The target is an Hpt domain-containing protein from the Bacteroidota/Chlorobiota group.

Target sequence: MNKNPKILKLIDEERIVSNFNVDGNVDKEFVGEILNVYVTDIPIMIKELETAFENKDAAILKFYAHKLSGNLLNLGCESLVELCRSIETSIKKNDFNPEVSLLIFELKKSITRLVNELFELKEKYPVSRNNQ

Starting binder: MARRFDFPSDEARYDFAQAILKIFWQYLPSGEPPPDSIEDLSEEQLERLKDYLRKRNIDFDFLR

Here is the predicted structure of the unmutated complex.
Amino acid sequence: MNKNPKILKLIDEERIVSNFNVDGNVDKEFVGEILNVYVTDIPIMIKELETAFENKDAAILKFYAHKLSGNLLNLGCESLVELCRSIETSIKKNDFNPEVSLLIFELKKSITRLVNELFELKEKYPVSRNNQ
Amino acid sequence: MARRFDFPSDEARYDFAQAILKIFWQYLPSGEPPPDSIEDLSEEQLERLKDYLRKRNIDFDFLR
Repeated sequence: MNKNPKILKLIDEERIVSNFNVDGNVDKEFVGEILNVYVTDIPIMIKELETAFENKDAAILKFYAHKLSGNLLNLGCESLVELCRSIETSIKKNDFNPEVSLLIFELKKSITRLVNELFELKEKYPVSRNNQ
Repeated sequence: MARRFDFPSDEARYDFAQAILKIFWQYLPSGEPPPDSIEDLSEEQLERLKDYLRKRNIDFDFLR
């Protein structure tokens, strides 16, 4: 049942593309520019989230979990959004228990896959300027 | 007819607006870093952002 590779995809490409589709005409360059923002920002945010957890800084941890979930919502990554929200909920009372550590570990693994998916998706939406 | 975005939450809308600001800023001949948020744009900068979005056929209600 869960052997279908499409079930393992994190990014909902249709979610992203539909926002830039006017009667079948997709602004592919703009899609690429959005993807460039996310591929740059997401690795930074996960690193900041991890650092905040190590420092037991609940406010900063919740901030980056929340900020990352906004990115993930726009990418249609429903499972990762739920993971970020679980982290936020668990930290609400400064409770840095082992369950939160597991949630962060799973998030980091999934973010690695997400970044790989973002690089693959960018190949379909090249940007003339290549804003690195 | 401009494309209106359908956001699942205010969270997603705000995040999208911030991403748009980063993209738009690279088209300015400024050399200065972008402000932290849309609210920090001058009236002139905001109108230029709206003009940019109009040219891309994008409704800018999400900037509210």

All structures and mutation outcomes here are computed, not measured.

What does p.Glu11Gln + p.Arg56Lys do to the binder?

Prediction: Binding is essentially unchanged. In helix 1, Gln11 keeps a hydrogen bond to target His66 but loses the Arg85 salt bridge. In helix 2, Lys56 still touches target Phe30 but drops the bridges to Asp27 and Glu33. The starting design remains the template, the best so far and the basis for new mutations.

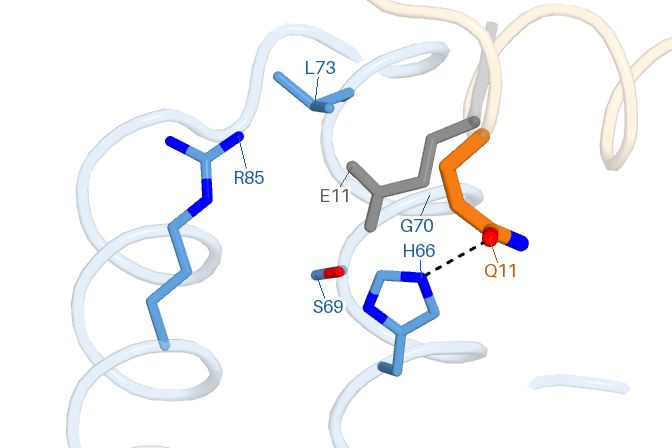
Binder p.Glu11Gln, old side chain gray and new orange, with target His66, Ser69 and Arg85 in blue. Dashes in these pictures mark polar contacts in a single prediction; only those that persist from model to model count as bonds in the text.

What about p.Glu11Gln + p.Ile23Leu + p.Gln26Lys?

Prediction: Expected binding holds level, and the template stays. Gln11 again loses its salt bridge. Farther along helix 1, Leu23 matches isoleucine's contacts with target Phe30, Glu33, Ile34 and Val37, while position 26 remains peripheral.

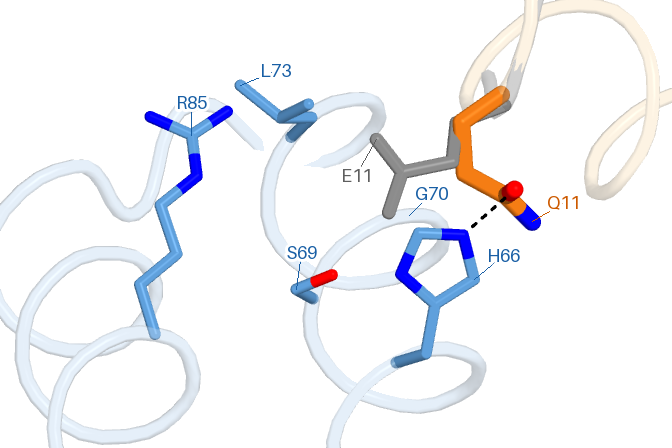
Binder p.Glu11Gln near target His66, Gly70 and Arg85.

How does p.Arg3Tyr + p.Asp15Ser + p.Tyr27Lys fare?

Prediction: Modelled binding is stronger, making this the template. On helix 1, Lys27 turns a hydrogen bond with target Glu33 into a salt bridge. Ser15 sits against target Gly70 and Asn71 without aspartate's hydrogen bonds. In the opening loop, Tyr3 trades a bond to target Ser18's backbone for contact with Asn19 and Asn21. Better charge pairing may contribute, but no mutation is isolated.

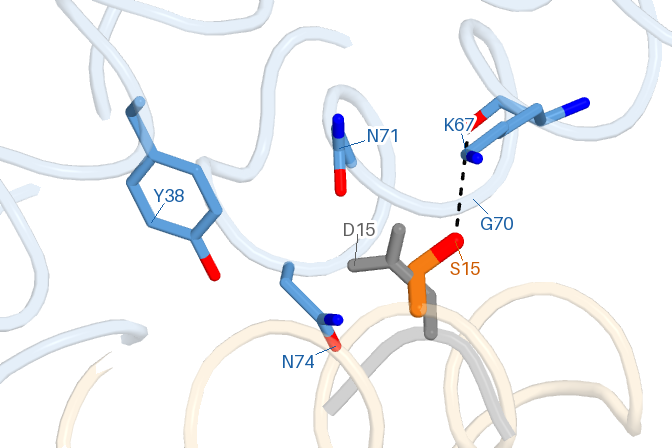
Binder p.Asp15Ser near target Tyr38, Gly70, Asn71 and Asn74.

What happens with p.Ala19Val?

Prediction: The mutation is expected to help and is carried forward. Alanine at this helix 1 position touches only target Val37, whereas valine also reaches Ile34 and Tyr38. Its branched side chain probably fills this hydrophobic patch better.

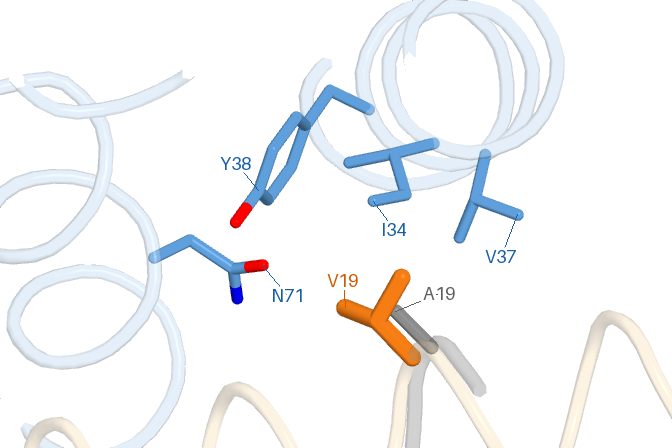
Binder p.Ala19Val with target Ile34, Val37 and Tyr38.

What is the effect of p.Lys27Arg?

Prediction: Computed binding hardly moves, so the template keeps lysine. Either positive side chain forms the salt bridge with target Glu33.

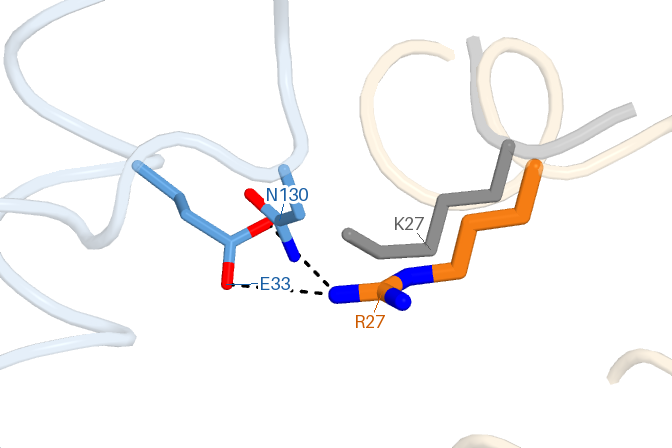
Binder p.Lys27Arg with target Glu33 and Asn130.

And p.Arg4His?

Prediction: No real change is expected, and the template stands. This loop position contributes little contact: arginine grazes target Ser18 and Asn19, and histidine only brushes Asn19.

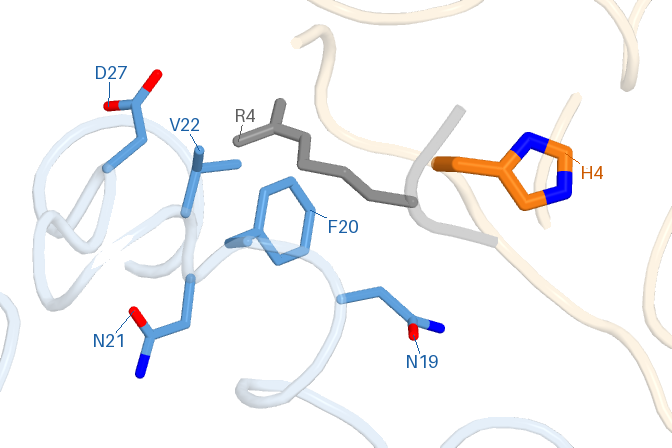
Binder p.Arg4His near target Asn19, Phe20 and Asn21.

What does p.Arg4Thr + p.Ala12Gly + p.Lys22Leu do?

Prediction: The combination is expected to hurt and is dropped. In helix 1, Gly12 keeps a backbone hydrogen bond to target Asn74 but lacks the methyl group that touches Leu73. Leu22 cannot form lysine's salt bridge with target Asp41. Either loss could matter, while Thr4 stays marginal.

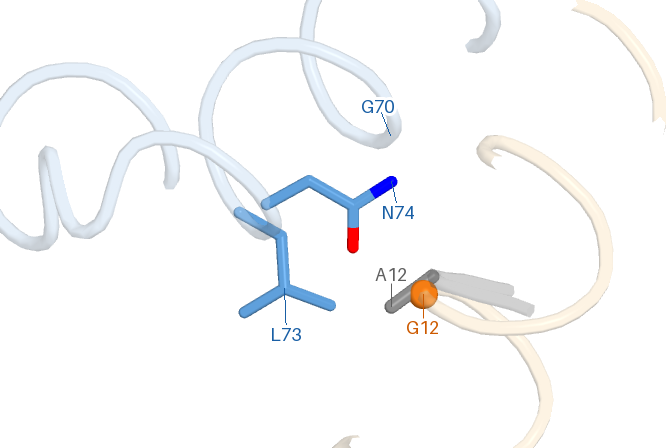
Binder p.Ala12Gly with target Gly70, Leu73 and Asn74.

How about p.Arg4Val + p.Ala12Asn + p.Lys22Tyr?

Prediction: Modelled binding is far weaker, so the template stays. Asn12 bonds to target Gly70's backbone but gives up Leu73 and Asn74, suggesting a poor fit for a larger polar group. Tyr22 touches target Val37 instead of pairing with Asp41, and Val4 makes no lasting contact.

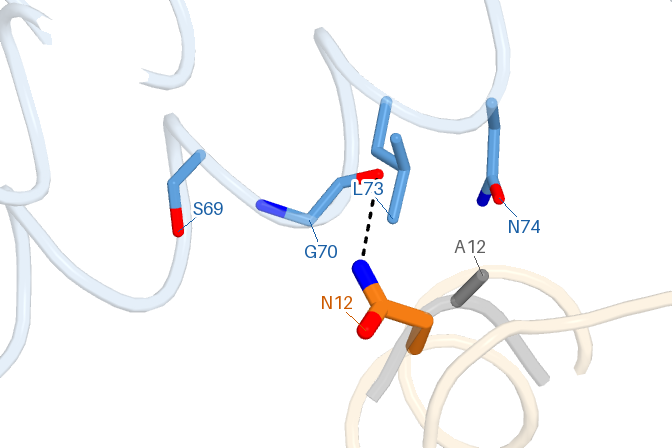
Binder p.Ala12Asn with target Gly70, Leu73 and Asn74.

Where does p.Arg4Phe + p.Lys22Arg + p.Ile23Asn land?

Prediction: It roughly ties with the template and is not adopted. Arg22 preserves the bridge to target Asp41. Asn23 loses hydrophobic contact with target Phe30 and Ile34 but hydrogen-bonds to Glu33, perhaps compensating. Phe4 only skims the target.

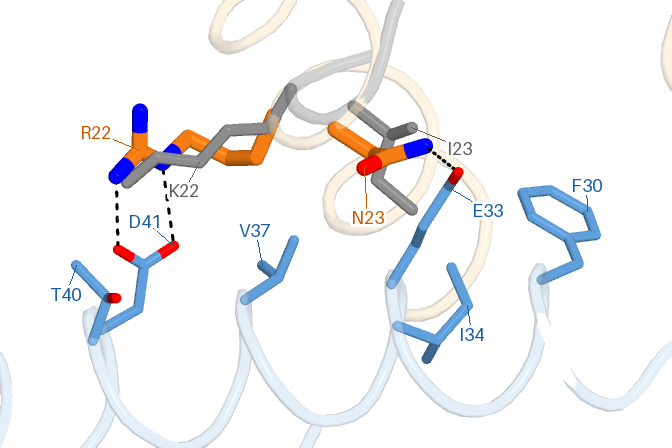
Binder p.Lys22Arg + p.Ile23Asn with target Phe30, Glu33, Val37 and Asp41.

What comes of p.Ile23Leu + p.Arg56Lys?

Prediction: Stronger binding is expected, and both mutations enter the template. The contacts do not explain why. Leu23 retains target Phe30 and Glu33 but loses Ile34 and Val37, while Lys56 rests on Phe30 without arginine's salt bridges.

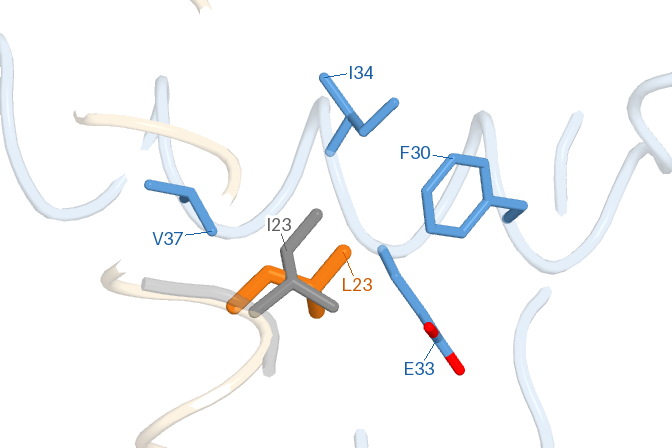
Binder p.Ile23Leu with target Phe30, Glu33, Ile34 and Val37.

How does p.Val19Glu + p.Lys22Thr + p.Asp36Ala compare?

Prediction: Computed binding is much weaker, and the variant is discarded. Glu19 puts a negative charge against target Val37 and Tyr38, close to Asp41, just as Thr22 removes the bridge to that aspartate. Repulsion and a polar group in a hydrophobic patch are plausible causes. Binder loop position 36 has no stable contact either way.

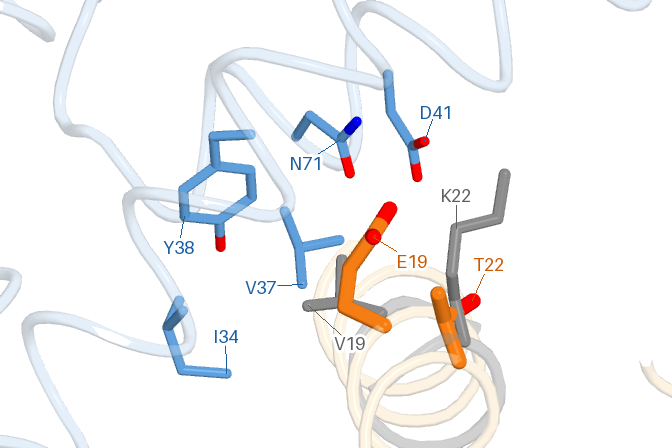
Binder p.Val19Glu + p.Lys22Thr with target Val37, Tyr38 and Asp41.

What about p.Ala12Lys + p.Lys22Asp?

Prediction: This pair is expected to hurt badly, leaving the template in place. Lys12 keeps alanine's contacts but approaches positive target Arg15. Asp22 replaces the salt bridge with a negative charge beside target Asp41. Both sites probably suffer repulsion.

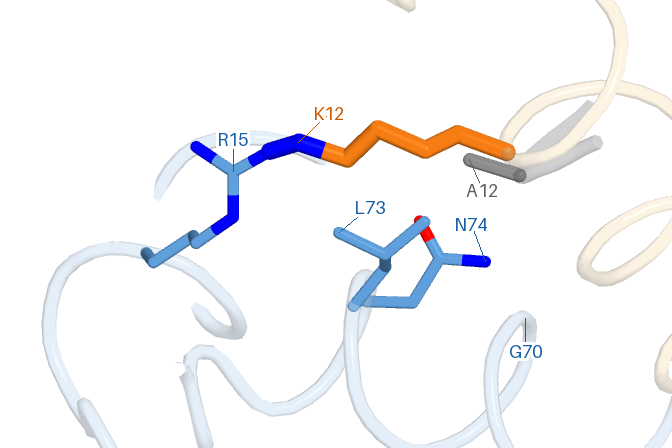
Binder p.Ala12Lys with target Arg15, Leu73 and Asn74.

What happens with p.Tyr3Arg + p.Phe5Leu + p.Gln26Lys?

Prediction: Modelled binding strengthens, giving a new template. The restored Arg3 hydrogen-bonds to the backbone of target Ser18 as well as Asn19. Nearby Leu5 keeps phenylalanine's contact with target Phe20 and adds Asn19, while Lys26 has no consistent partner. A better-seated binder loop may be responsible.

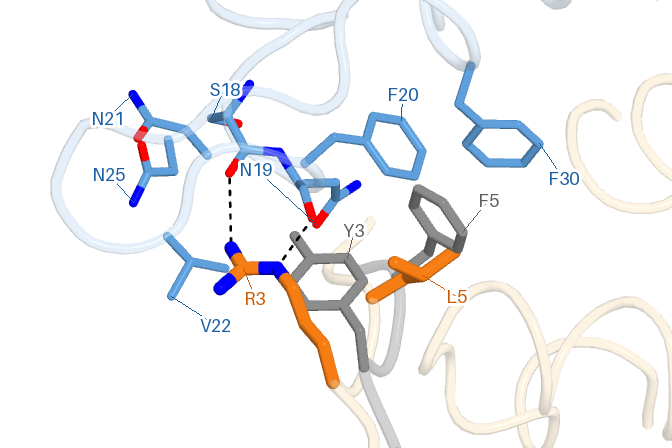
Binder p.Tyr3Arg + p.Phe5Leu with target Ser18, Asn19 and Phe20.

What does p.Asp6Lys + p.Phe60Pro do?

Prediction: Together these loop mutations are expected to help, and both are kept. Their own contacts offer no explanation: position 6 bonds to target Asn19 through its backbone either way, and position 60 never steadily touches the target. Elsewhere, binder Leu23 regains a contact with target Phe30 that the previous variant loses.

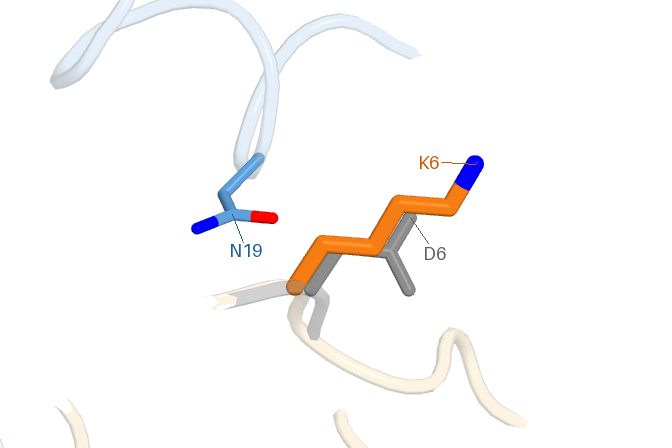
Binder p.Asp6Lys with target Asn19.

How does p.Glu11Gln + p.Phe62Val fare?

Prediction: Expected binding is about the same, so the template holds. Gln11 replaces the salt bridge to target Arg85 with a hydrogen bond and also bonds to His66 and Ser69. The charge at position 11 again appears dispensable. Binder loop position 62 makes no lasting contact before or after.

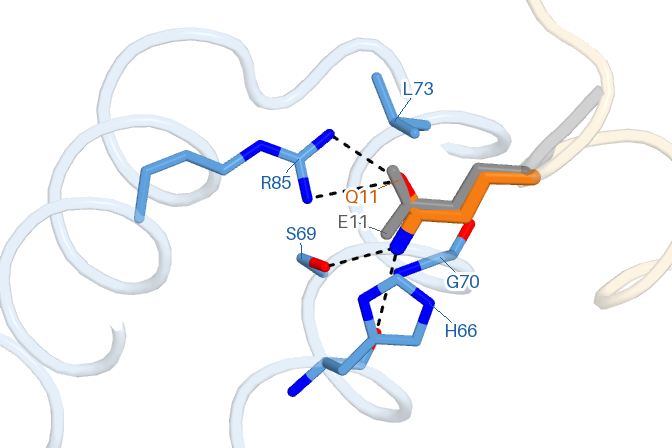
Binder p.Glu11Gln with target His66, Ser69 and Arg85.

What is the effect of p.Leu5Ala + p.Lys22Glu?

Prediction: Computed binding is weaker, and neither mutation is kept. The shorter Ala5 no longer reaches target Phe20, and Glu22 faces target Asp41 with a like charge instead of a salt bridge. Both changes may contribute.

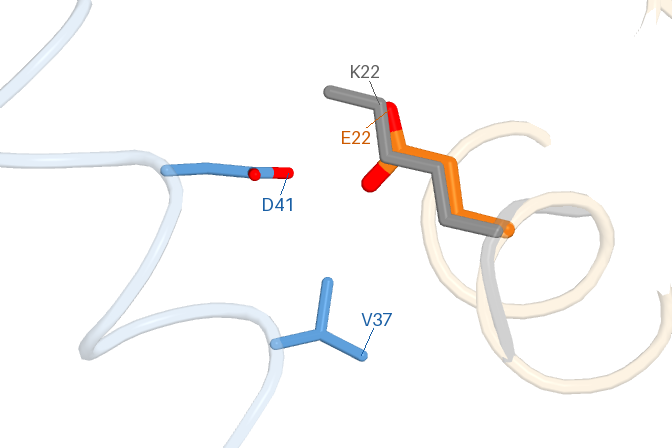
Binder p.Lys22Glu with target Val37 and Asp41.

How about p.Lys22Arg + p.Lys27Arg?

Prediction: The pair is expected to hurt, so both lysines stay. The bridges to target Asp41 and Glu33 survive, but Arg22 fits less closely against Asp41, and Arg27 loses a hydrogen bond to target Asn131. Each arginine is tolerated in an earlier variant, so the cause is uncertain.

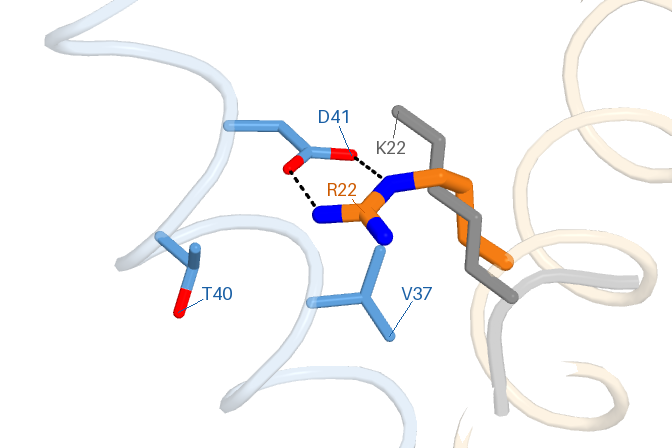
Binder p.Lys22Arg with target Val37, Thr40 and Asp41.

The best design overall carries p.Phe5Leu + p.Asp6Lys + p.Asp15Ser + p.Ala19Val + p.Ile23Leu + p.Gln26Lys + p.Tyr27Lys + p.Arg56Lys + p.Phe60Pro. Its predicted binding is far stronger than the starting binder's, and its interface is confidently modelled.

Final binder: MARRLKFPSDEARYSFAQVILKLFWKKLPSGEPPPDSIEDLSEEQLERLKDYLRKKNIDPDFLR

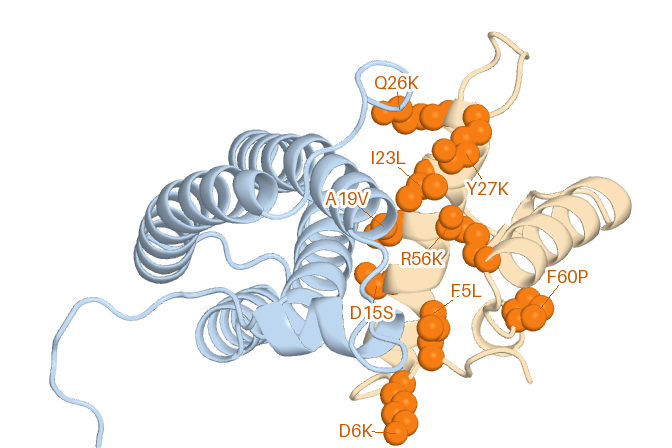
The final complex, with the target pale blue, the binder pale orange and side chains that differ from the start as orange spheres.

The predictions favor a hydrophobic face on helix 1, where binder Phe16, Val19, Ile20 and Leu23 cover target Phe20, Phe30, Ile34, Val37 and Tyr38. Binder Tyr52, Lys56 and Ile58 also gather around Phe30. Valine at 19 is the only gain traced to a single mutation.

Around that core, they favor lysines at binder positions 22 and 27, opposite target Asp41 and Glu33. Small residues at 12 and 15 suit the target surface from Gly70 to Asn74, while position 11 accepts glutamate or glutamine. In the binder's opening loop, Arg3 supplies hydrogen bonds to the target backbone and hydrophobic Leu5 reaches target Phe20.

The predictions argue against acids near target Asp41, and against glycine or larger polar side chains at binder position 12. Every variant lacking a positive charge at 22 has weaker predicted binding, although each carries other changes too.